# Design review: a nanobody against a Gammaproteobacteria sulfurtransferase

The target is a sulfurtransferase from Gammaproteobacteria; the sequence shown may be one domain of it. The binder is a nanobody of 115 residues. Both chains are numbered sequentially from their first residue, so binder numbers do not follow an antibody numbering scheme. Structures and binding effects alike are computed predictions here, not measurements.

Target sequence: MAVERDPDGYLMDPDDWNREMACLMASEWNNLTLTDEHFAIIEFMRSWFVEHQIVPDVRDVTKHLTETTDMTKKQAKQYLFELFPHGYMQQACQVAGMRRPRAWSVG

Starting design: QVQLQESGGGLVQAGGSLRLSCAASGSISSIGVMTWYRQAPGKQREWVATMFGSGTTDYASSVEGRFTLSRDNAKNTVYLQMNSLKPEDTAVYYCNLIQLLRTYWGQGTQVTVSS

Predicted starting complex, target first:
Amino acid sequence: MAVERDPDGYLMDPDDWNREMACLMASEWNNLTLTDEHFAIIEFMRSWFVEHQIVPDVRDVTKHLTETTDMTKKQAKQYLFELFPHGYMQQACQVAGMRRPRAWSVG
Amino acid sequence: QVQLQESGGGLVQAGGSLRLSCAASGSISSIGVMTWYRQAPGKQREWVATMFGSGTTDYASSVEGRFTLSRDNAKNTVYLQMNSLKPEDTAVYYCNLIQLLRTYWGQGTQVTVSS
């Protein structure tokens, strides 16, 4: 499945994304095997993008977690780190088929 | 779905120890977040301690150094070892599991610490 990706591994077209492509991108990381927990986050991110036409930053995801579960903000941040140890910007956005947020974002 | 059952509560003298168990049944995610809360009569529910899927733990300052989380993955059970118990620790203790963006609660187990 050969789709166009930039030099940093991000999909050039978010519409080329599917679960198989996500698993392929994840397999290129040493520490990432996607589970249903990962896909729950990824699918929220993609739905957010469809609805708002912007890539969600990490605060949008942690707010969602705190609003839909009993997690505190601190717990939600740790939970995301457990899923994506190399970070929301590099790892989560990439496998979700999102373009990288702006370079100065601390997110 | 997932069902949680707490056990191990009881009456203990101040300075004593108890070990609470939270056994999970059903489809369990290895990444699930297990949290203990407690509620004393007339008070709001209070966060006690959290264990993440990696084994990382975090504790409320009121219990840090006295309470310890551990896990037995073969039994799908998380334990809360409570040492140096104080009358202030008297409460119903509830376990909570978050997985696949869903929240599950146990029924609670009573801990009573007499002075």

In the starting model, all three CDRs touch the target. The site combines two helical stretches, one around target residues D36 to A40 and one from K74 to L83, with loop residues such as T69, D70 and M71. From CDR1, binder S29 hydrogen-bonds to target E37, I31 packs against E37, and V33 rests on Y79. From CDR2, T50 hydrogen-bonds to Q75, F52 packs on Q78, Y79 and E82, and S54 hydrogen-bonds to E82. CDR3 supplies I98 against T69 and M71, L100 against D36 and E37, and L101 against A40. N96 hydrogen-bonds to D70, T103 packs on it, and the framework residue W105 hydrogen-bonds to it as well.

The surface is mixed: acidic at D36, E37, D70 and E82, basic at K74, and more apolar at A40, M71, Y79 and L83. Each step below applies one or two mutations to the incumbent, the best design so far.

## Step 1: L100G

The mutation replaces binder L100, in CDR3, with glycine. The modelled interaction gets weaker, and the starting design remains the incumbent. L100 packs on target D36 and E37, and its backbone hydrogen-bonds to E37. With G100, that backbone bond is gone and only slight contact remains with E37, A40 and Y79. Binder Y37 gains a hydrogen bond to the backbone of D70, which does not make up the difference. The likely reason is that glycine has no side chain to replace leucine's packing.

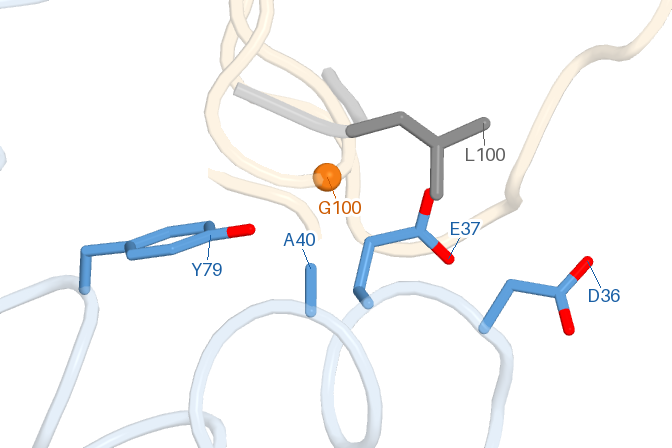
Close-up of L100G with target residues D36, E37, A40 and Y79; the old side chain is gray, the new one orange and the target's residues blue. Each close-up shows one of several predicted models, with close polar atoms joined by dashes; the text counts only contacts that most of the models share.

## Step 2: I98L

This mutation exchanges one aliphatic residue for another at position 98 in CDR3. It is predicted to be advantageous, so L98 is carried forward in a new incumbent. I98 packs on target T69 and M71; L98 keeps both and adds Y79. Nearby, binder T103 now packs on T69 and hydrogen-bonds to D70, while W105 packs on D70. Isoleucine and leucine are equally large and equally apolar, so the gain probably comes from leucine's different branching, which lets it reach one more residue.

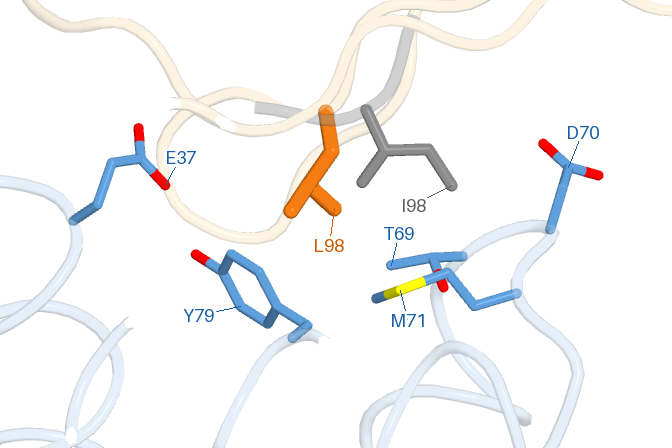
Close-up of I98L beside target residues T69, M71 and Y79, with E37 and D70 also drawn.

## Step 3: L100G

L100G returns, now on the incumbent that carries L98. The mutation is predicted to be severely damaging, and the incumbent stands. Before the change, L100 packs on target D36 and E37 and makes its backbone hydrogen bond to E37. Afterwards the model cannot place the binder reliably, so no new contacts can be read. As in step 1, loss of the leucine side chain is a plausible cause, and L98 does not compensate for it.

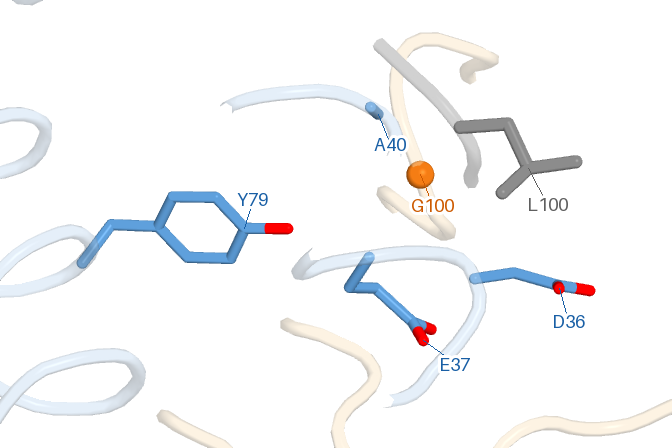
Close-up of L100G on the L98 design, with target residues D36, E37, A40 and Y79.

## Step 4: F52N/T103K

Two mutations come together: F52N in CDR2 and T103K in CDR3. The modelled interaction gets far weaker, and neither change is kept. In the incumbent, F52 packs on target Q78, Y79 and E82, while T103 packs on T69 and hydrogen-bonds to D70. The double mutant has no trustworthy placement. Asparagine is smaller and more polar than phenylalanine, so lost packing at position 52 may contribute, but this step cannot separate that from the effect of K103.

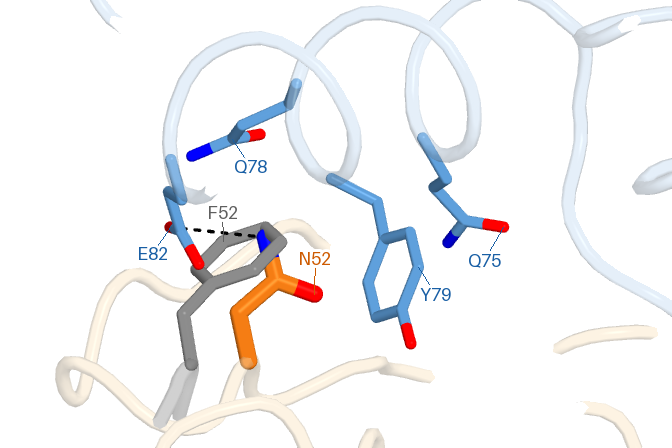
Close-up of F52N, with target residues Q75, Q78, Y79 and E82.

## Step 5: I31Y/L100G

Here I31Y in CDR1 is paired with L100G in CDR3. The modelled interface improves, and both mutations enter the new incumbent. I31 has only a slight contact with target E37, whereas Y31 packs on T35, E37, H38, E82 and L83. L100 gives up its packing on D36 and E37, but G100 keeps the backbone hydrogen bond to E37.

The binder also shifts on the target. S29 regains a hydrogen bond to E37, F52 adds packing on Q75, and the backbone of S54 bonds to E82. In exchange, T56 loses its contacts with E82 and N96 its hydrogen bond to D70.

Step 3 tests L100G alone on this same incumbent and finds it severely damaging, so glycine is acceptable here only in the company of Y31. The large aromatic ring probably supplies packing that leucine gave up. I31Y alone is untested, so its separate effect is unknown.

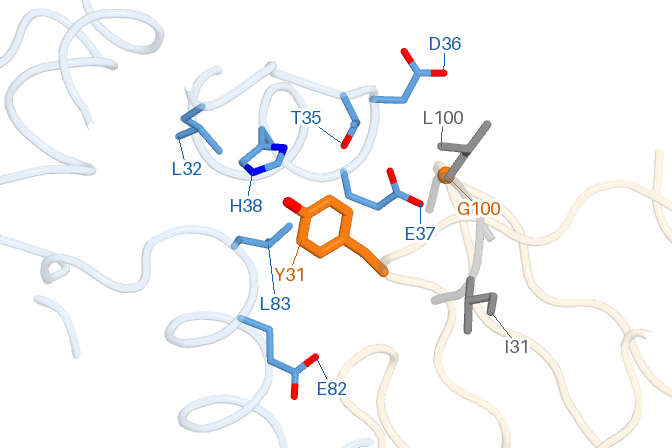
Close-up of I31Y and L100G, with the old binder laid onto the new pose, near target residues T35, E37, H38, E82 and L83.

## Step 6: Y31V/S54L

The pair is Y31V in CDR1 and S54L in CDR2. Together they are predicted to be severely damaging, and the incumbent keeps Y31 and S54. Y31 packs on five target residues; V31 retains only E37 and L83. At position 54, the backbone hydrogen bond to E82 survives, but leucine replaces serine's side-chain hydrogen bond to E82 with packing. A new hydrogen bond from T56 to E82 does not rescue the design. Valine is smaller and leucine cannot hydrogen-bond through its side chain, so either change could plausibly hurt; the step does not say which matters more.

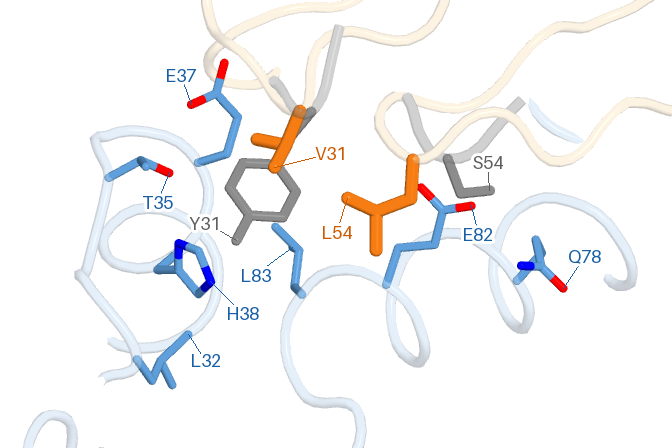
Close-up of Y31V and S54L, with target residues T35, E37, H38, E82 and L83 among those drawn.

## Step 7: Y31W

A single mutation changes Y31 to tryptophan, another aromatic residue. The modelled interface deteriorates sharply, and Y31 stays. The broad packing of Y31 on target T35, E37, H38, E82 and L83 shrinks to a faint contact between W31 and E37. F52 also loses Q75, and the backbone of S54 loses its hydrogen bond to E82. New contacts from T56 to E82, L98 to Y79 and T103 to T69 are not enough. Tryptophan is larger than tyrosine, and the extra bulk probably does not fit this spot.

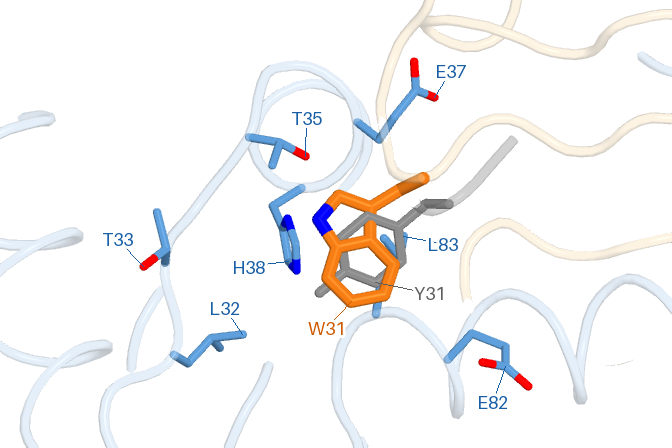
Close-up of Y31W, with target residues T35, E37, H38, E82 and L83 among those drawn.

## Step 8: Y31D/G100S

This step joins Y31D in CDR1 to G100S in CDR3. The pair is predicted to be severely damaging, and the incumbent is unchanged. What is at stake is the wide packing of Y31 and the backbone hydrogen bond from G100 to target E37. The model finds no reliable placement for the mutant, so the fate of these contacts is unclear. Aspartate is small and negatively charged, which looks unfavorable near E37 and E82, but the contribution of S100 cannot be separated out.

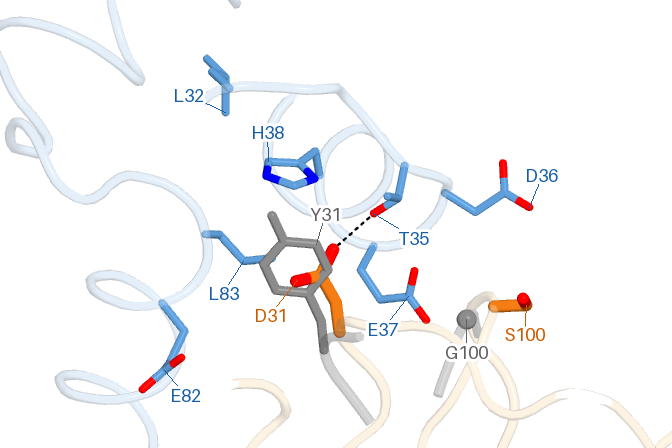
Close-up of Y31D and G100S, with target residues D36, E37, H38 and E82 among those drawn.

## Step 9: T56K

The mutation puts lysine at position 56 in CDR2. It is predicted to be tolerated: the modelled interaction is about as strong as before, and the incumbent keeps T56. Threonine packs on target Q78, and so does lysine. Although lysine is longer and positively charged, the model shows no new contact with acidic E82 nearby, which fits the flat result.

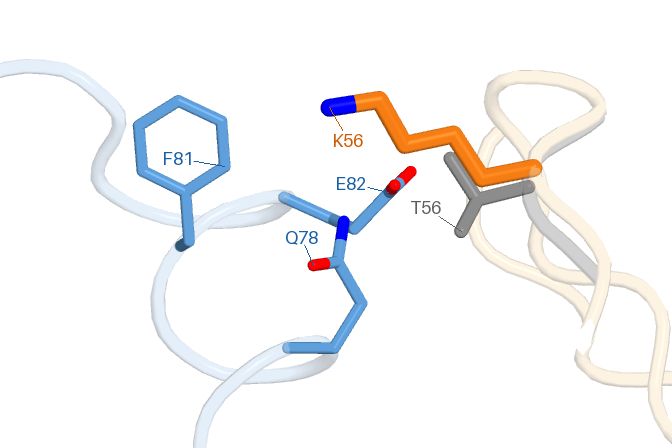
Close-up of T56K, with target residues Q78, F81 and E82.

## Step 10: S54E

S54E places a glutamate in CDR2. The modelled interaction gets much weaker, and S54 is retained. Serine hydrogen-bonds to target E82 through both its backbone and its side chain. With E54, the backbone bond remains, but the side chain only packs against E82. Two negatively charged side chains now sit together, and their repulsion is the likely problem.

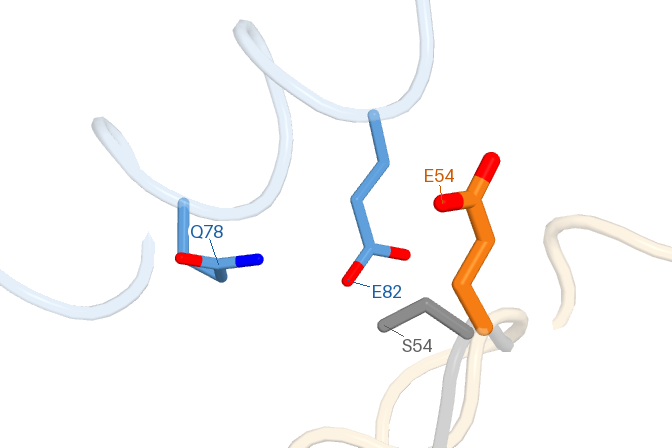
Close-up of S54E, with target residues Q78 and E82.

## Step 11: Y31A/D58E

Y31A in CDR1 is combined with D58E in CDR2. The modelled interface deteriorates severely, and neither mutation is carried forward. A31 packs only on target E37, losing T35, H38, E82 and L83. D58 makes a salt bridge with K74, while E58 has just slight contact with K74, Q75 and Q78. Alanine is much smaller than tyrosine, and the longer glutamate does not reproduce the salt bridge despite having the same charge. Both losses may matter, and their shares are unknown.

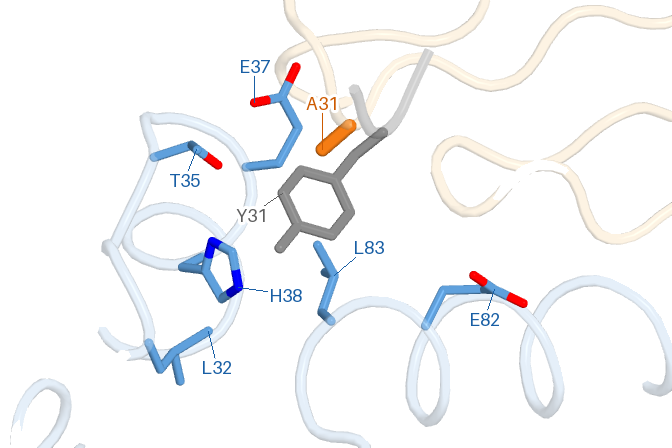
Close-up of Y31A, with target residues T35, E37, H38, E82 and L83 among those drawn.

## Step 12: T56W

Position 56 changes again, this time to tryptophan. The mutation is predicted to be advantageous, and W56 joins the incumbent. T56 packs on target Q78 alone; W56 packs on both Q78 and K74. Elsewhere, binder Y37 gains a hydrogen bond to D70, and S54 adds packing on E82. The larger aromatic side chain probably helps by covering more of the target's surface.

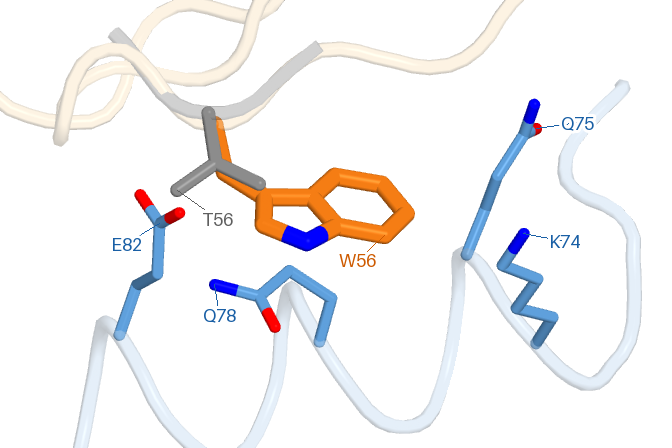
Close-up of T56W, with target residues K74, Q75, Q78 and E82.

## Step 13: S54G/W56S

Both mutations, S54G and W56S, fall in CDR2. The pair is predicted to be severely damaging, so S54 and W56 remain. G54 keeps the backbone hydrogen bond to target E82 but loses the side-chain bond and the packing. S56 gives up the packing on K74 and Q78, leaving only slight contact with Q78 and E82. Both new residues are smaller, and the combined loss of side-chain contact plausibly explains the result without assigning it to one position.

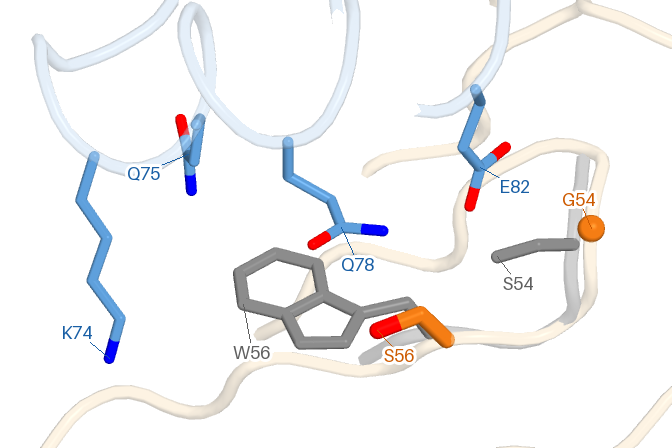
Close-up of S54G and W56S, with target residues K74, Q75, Q78 and E82.

## Step 14: S29T/L98I

S29T in CDR1 accompanies L98I in CDR3. The modelled interaction becomes much weaker, and the incumbent holds. The direct contacts hardly explain this: T29 still hydrogen-bonds to target E37, and I98 still packs on T69. The one listed loss is a hydrogen bond from D58 to Q75. The return to isoleucine is consistent with step 2, where leucine is preferred, but S29T may also contribute.

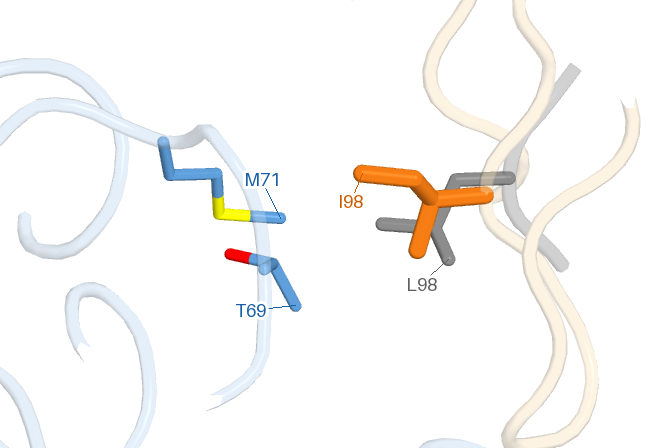
Close-up of L98I, with target residues T69 and M71.

## Step 15: F52Y

F52Y keeps an aromatic ring in CDR2 and adds a hydroxyl group. It is nevertheless predicted to be severely damaging, and F52 stays. Phenylalanine packs on target Q75, Q78, Y79 and E82; tyrosine loses Y79. S54 also loses its packing on E82, W56 its packing on K74, and D58 its hydrogen bond to Q75. T50 gains a hydrogen bond to Q75. The added polar group probably suits this packed position poorly.

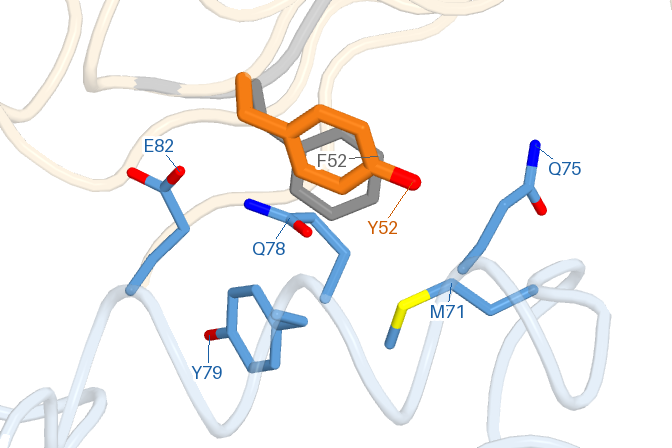
Close-up of F52Y, with target residues M71, Q75, Q78, Y79 and E82.

## Step 16: L98Y

This mutation introduces tyrosine at position 98 in CDR3. It is predicted to be tolerated, with no clear change in modelled strength, and the incumbent keeps L98. L98 packs on target T69; Y98 packs on T69 and M71. L101 also gains packing on D36 and E37, but S29 loses its hydrogen bond to E37 and Y31 its packing there. The bulkier aromatic residue gains local contact, and the losses in CDR1 may cancel the benefit.

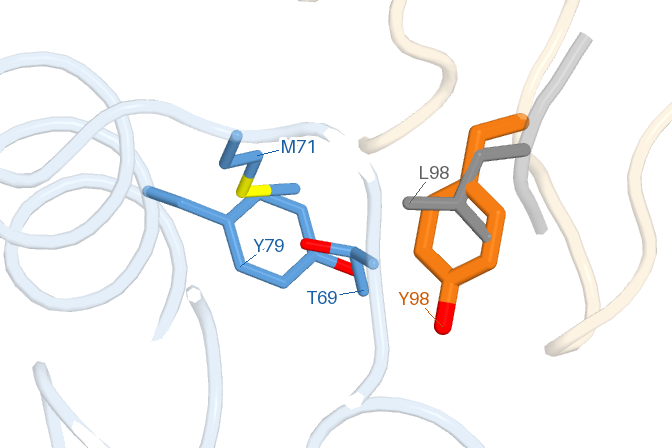
Close-up of L98Y, with target residues T69, M71 and Y79.

## Step 17: W56F/L101T

W56F in CDR2 is tested with L101T in CDR3. The modelled interaction stays about the same, and neither mutation is adopted. F56 keeps W56's packing on target Q78 but loses K74. T101 has only a trace of L101's packing on A40. Phenylalanine is still a large aromatic residue, which may be why position 56 copes, though opposing effects from the two mutations cannot be excluded.

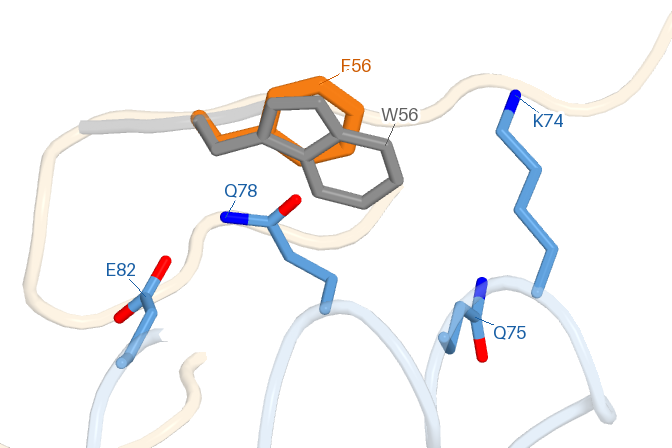
Close-up of W56F, with target residues K74, Q75, Q78 and E82.

## Step 18: L98V

L98V shortens the aliphatic side chain at position 98. The modelled interface deteriorates severely, and L98 remains. Leucine's packing on target T69 gives way to slight contact with T69 and M71. The Y37 hydrogen bond to D70, the S54 packing on E82 and the D58 hydrogen bond to Q75 also disappear, while T50 gains a bond to Q75. Valine is smaller than leucine and probably fills this contact less well.

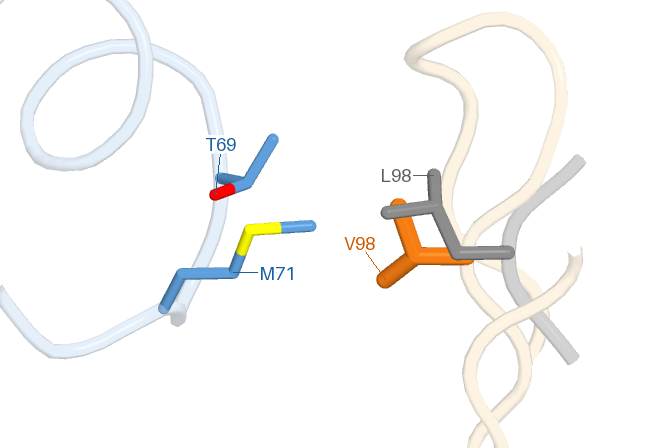
Close-up of L98V, with target residues T69 and M71.

## Step 19: D58Y/G100Y

Tyrosine enters at two positions, through D58Y in CDR2 and G100Y in CDR3. The pair is predicted to be severely damaging, and the incumbent is kept. D58 makes a salt bridge with target K74 and a hydrogen bond to Q75. Y58 retains the bond to Q75 and packs on both residues, but without a negative charge it cannot form the salt bridge. Y100 packs on D36 and E37 in place of G100's backbone hydrogen bond to E37. Y31 loses its packing on E37, Y37 its bond to D70, and the backbone of G53 its bond to E82. Losing the salt bridge is a plausible cause, but Y100 may share the blame.

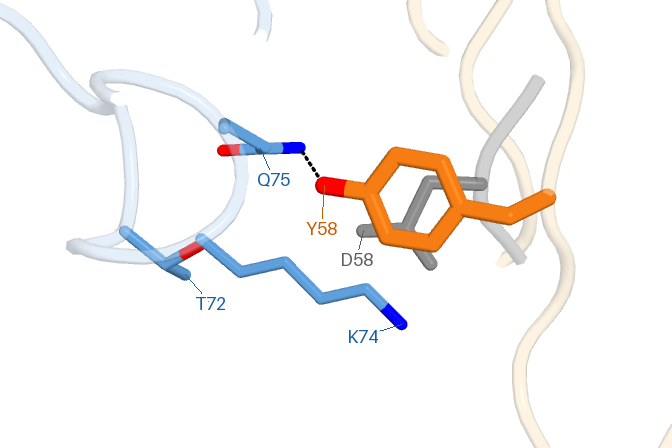
Close-up of D58Y, with target residues T72, K74 and Q75.

## The final design

The best design is the incumbent from step 12. It differs from the start by I31Y, T56W, I98L and L100G, and its predicted binding is far better than that of the starting design.

Final design: QVQLQESGGGLVQAGGSLRLSCAASGSISSYGVMTWYRQAPGKQREWVATMFGSGWTDYASSVEGRFTLSRDNAKNTVYLQMNSLKPEDTAVYYCNLLQGLRTYWGQGTQVTVSS

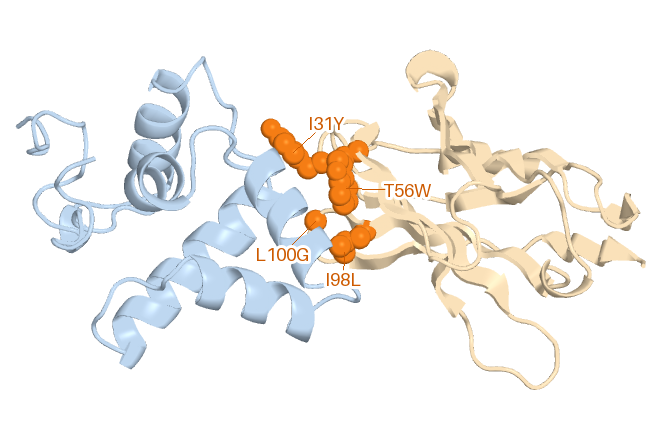
The whole final complex, with the target in pale blue, the binder in pale orange and the side chains that differ from the start as orange spheres.

## What this target wants from a binder

The predictions favor a tyrosine at position 31, packed across T35, E37, H38, E82 and L83. Tryptophan fails there on its own, while valine, alanine and aspartate fail alongside other mutations. Glycine at position 100 depends on this context: it is unfavorable with I31 and accepted with Y31, where its backbone bonds to E37. Serine and tyrosine at position 100 appear only in damaging pairs, so their own effects remain open.

In CDR2, position 52 favors phenylalanine, an apolar ring against Q75, Q78, Y79 and E82. Even tyrosine is predicted to be a poor substitute. Position 54 favors a small side chain that can hydrogen-bond to E82. Glutamate is clearly unfavorable there, and leucine and glycine fare badly in pairs. Position 56 is more forgiving: threonine and lysine are about equal, tryptophan is better, and phenylalanine holds up when paired with L101T. An aspartate at position 58 is the sensible default opposite K74, since both pairs that replace it lose the salt bridge and do badly.

In CDR3, position 98 favors leucine against T69, with tyrosine a workable alternative. Valine is unfavorable, and isoleucine is worse in both comparisons, although one of them also includes S29T.

The broader advice is to match the target's charges and fill its apolar patches. The predictions favor avoiding new negative charge beside E82, keeping the negative charge that faces K74, and not trimming the side chains at positions 31, 52 and 98. Other contacts, including V33 on Y79 and Y37 to D70, are never mutated directly, so their importance remains untested even in the model.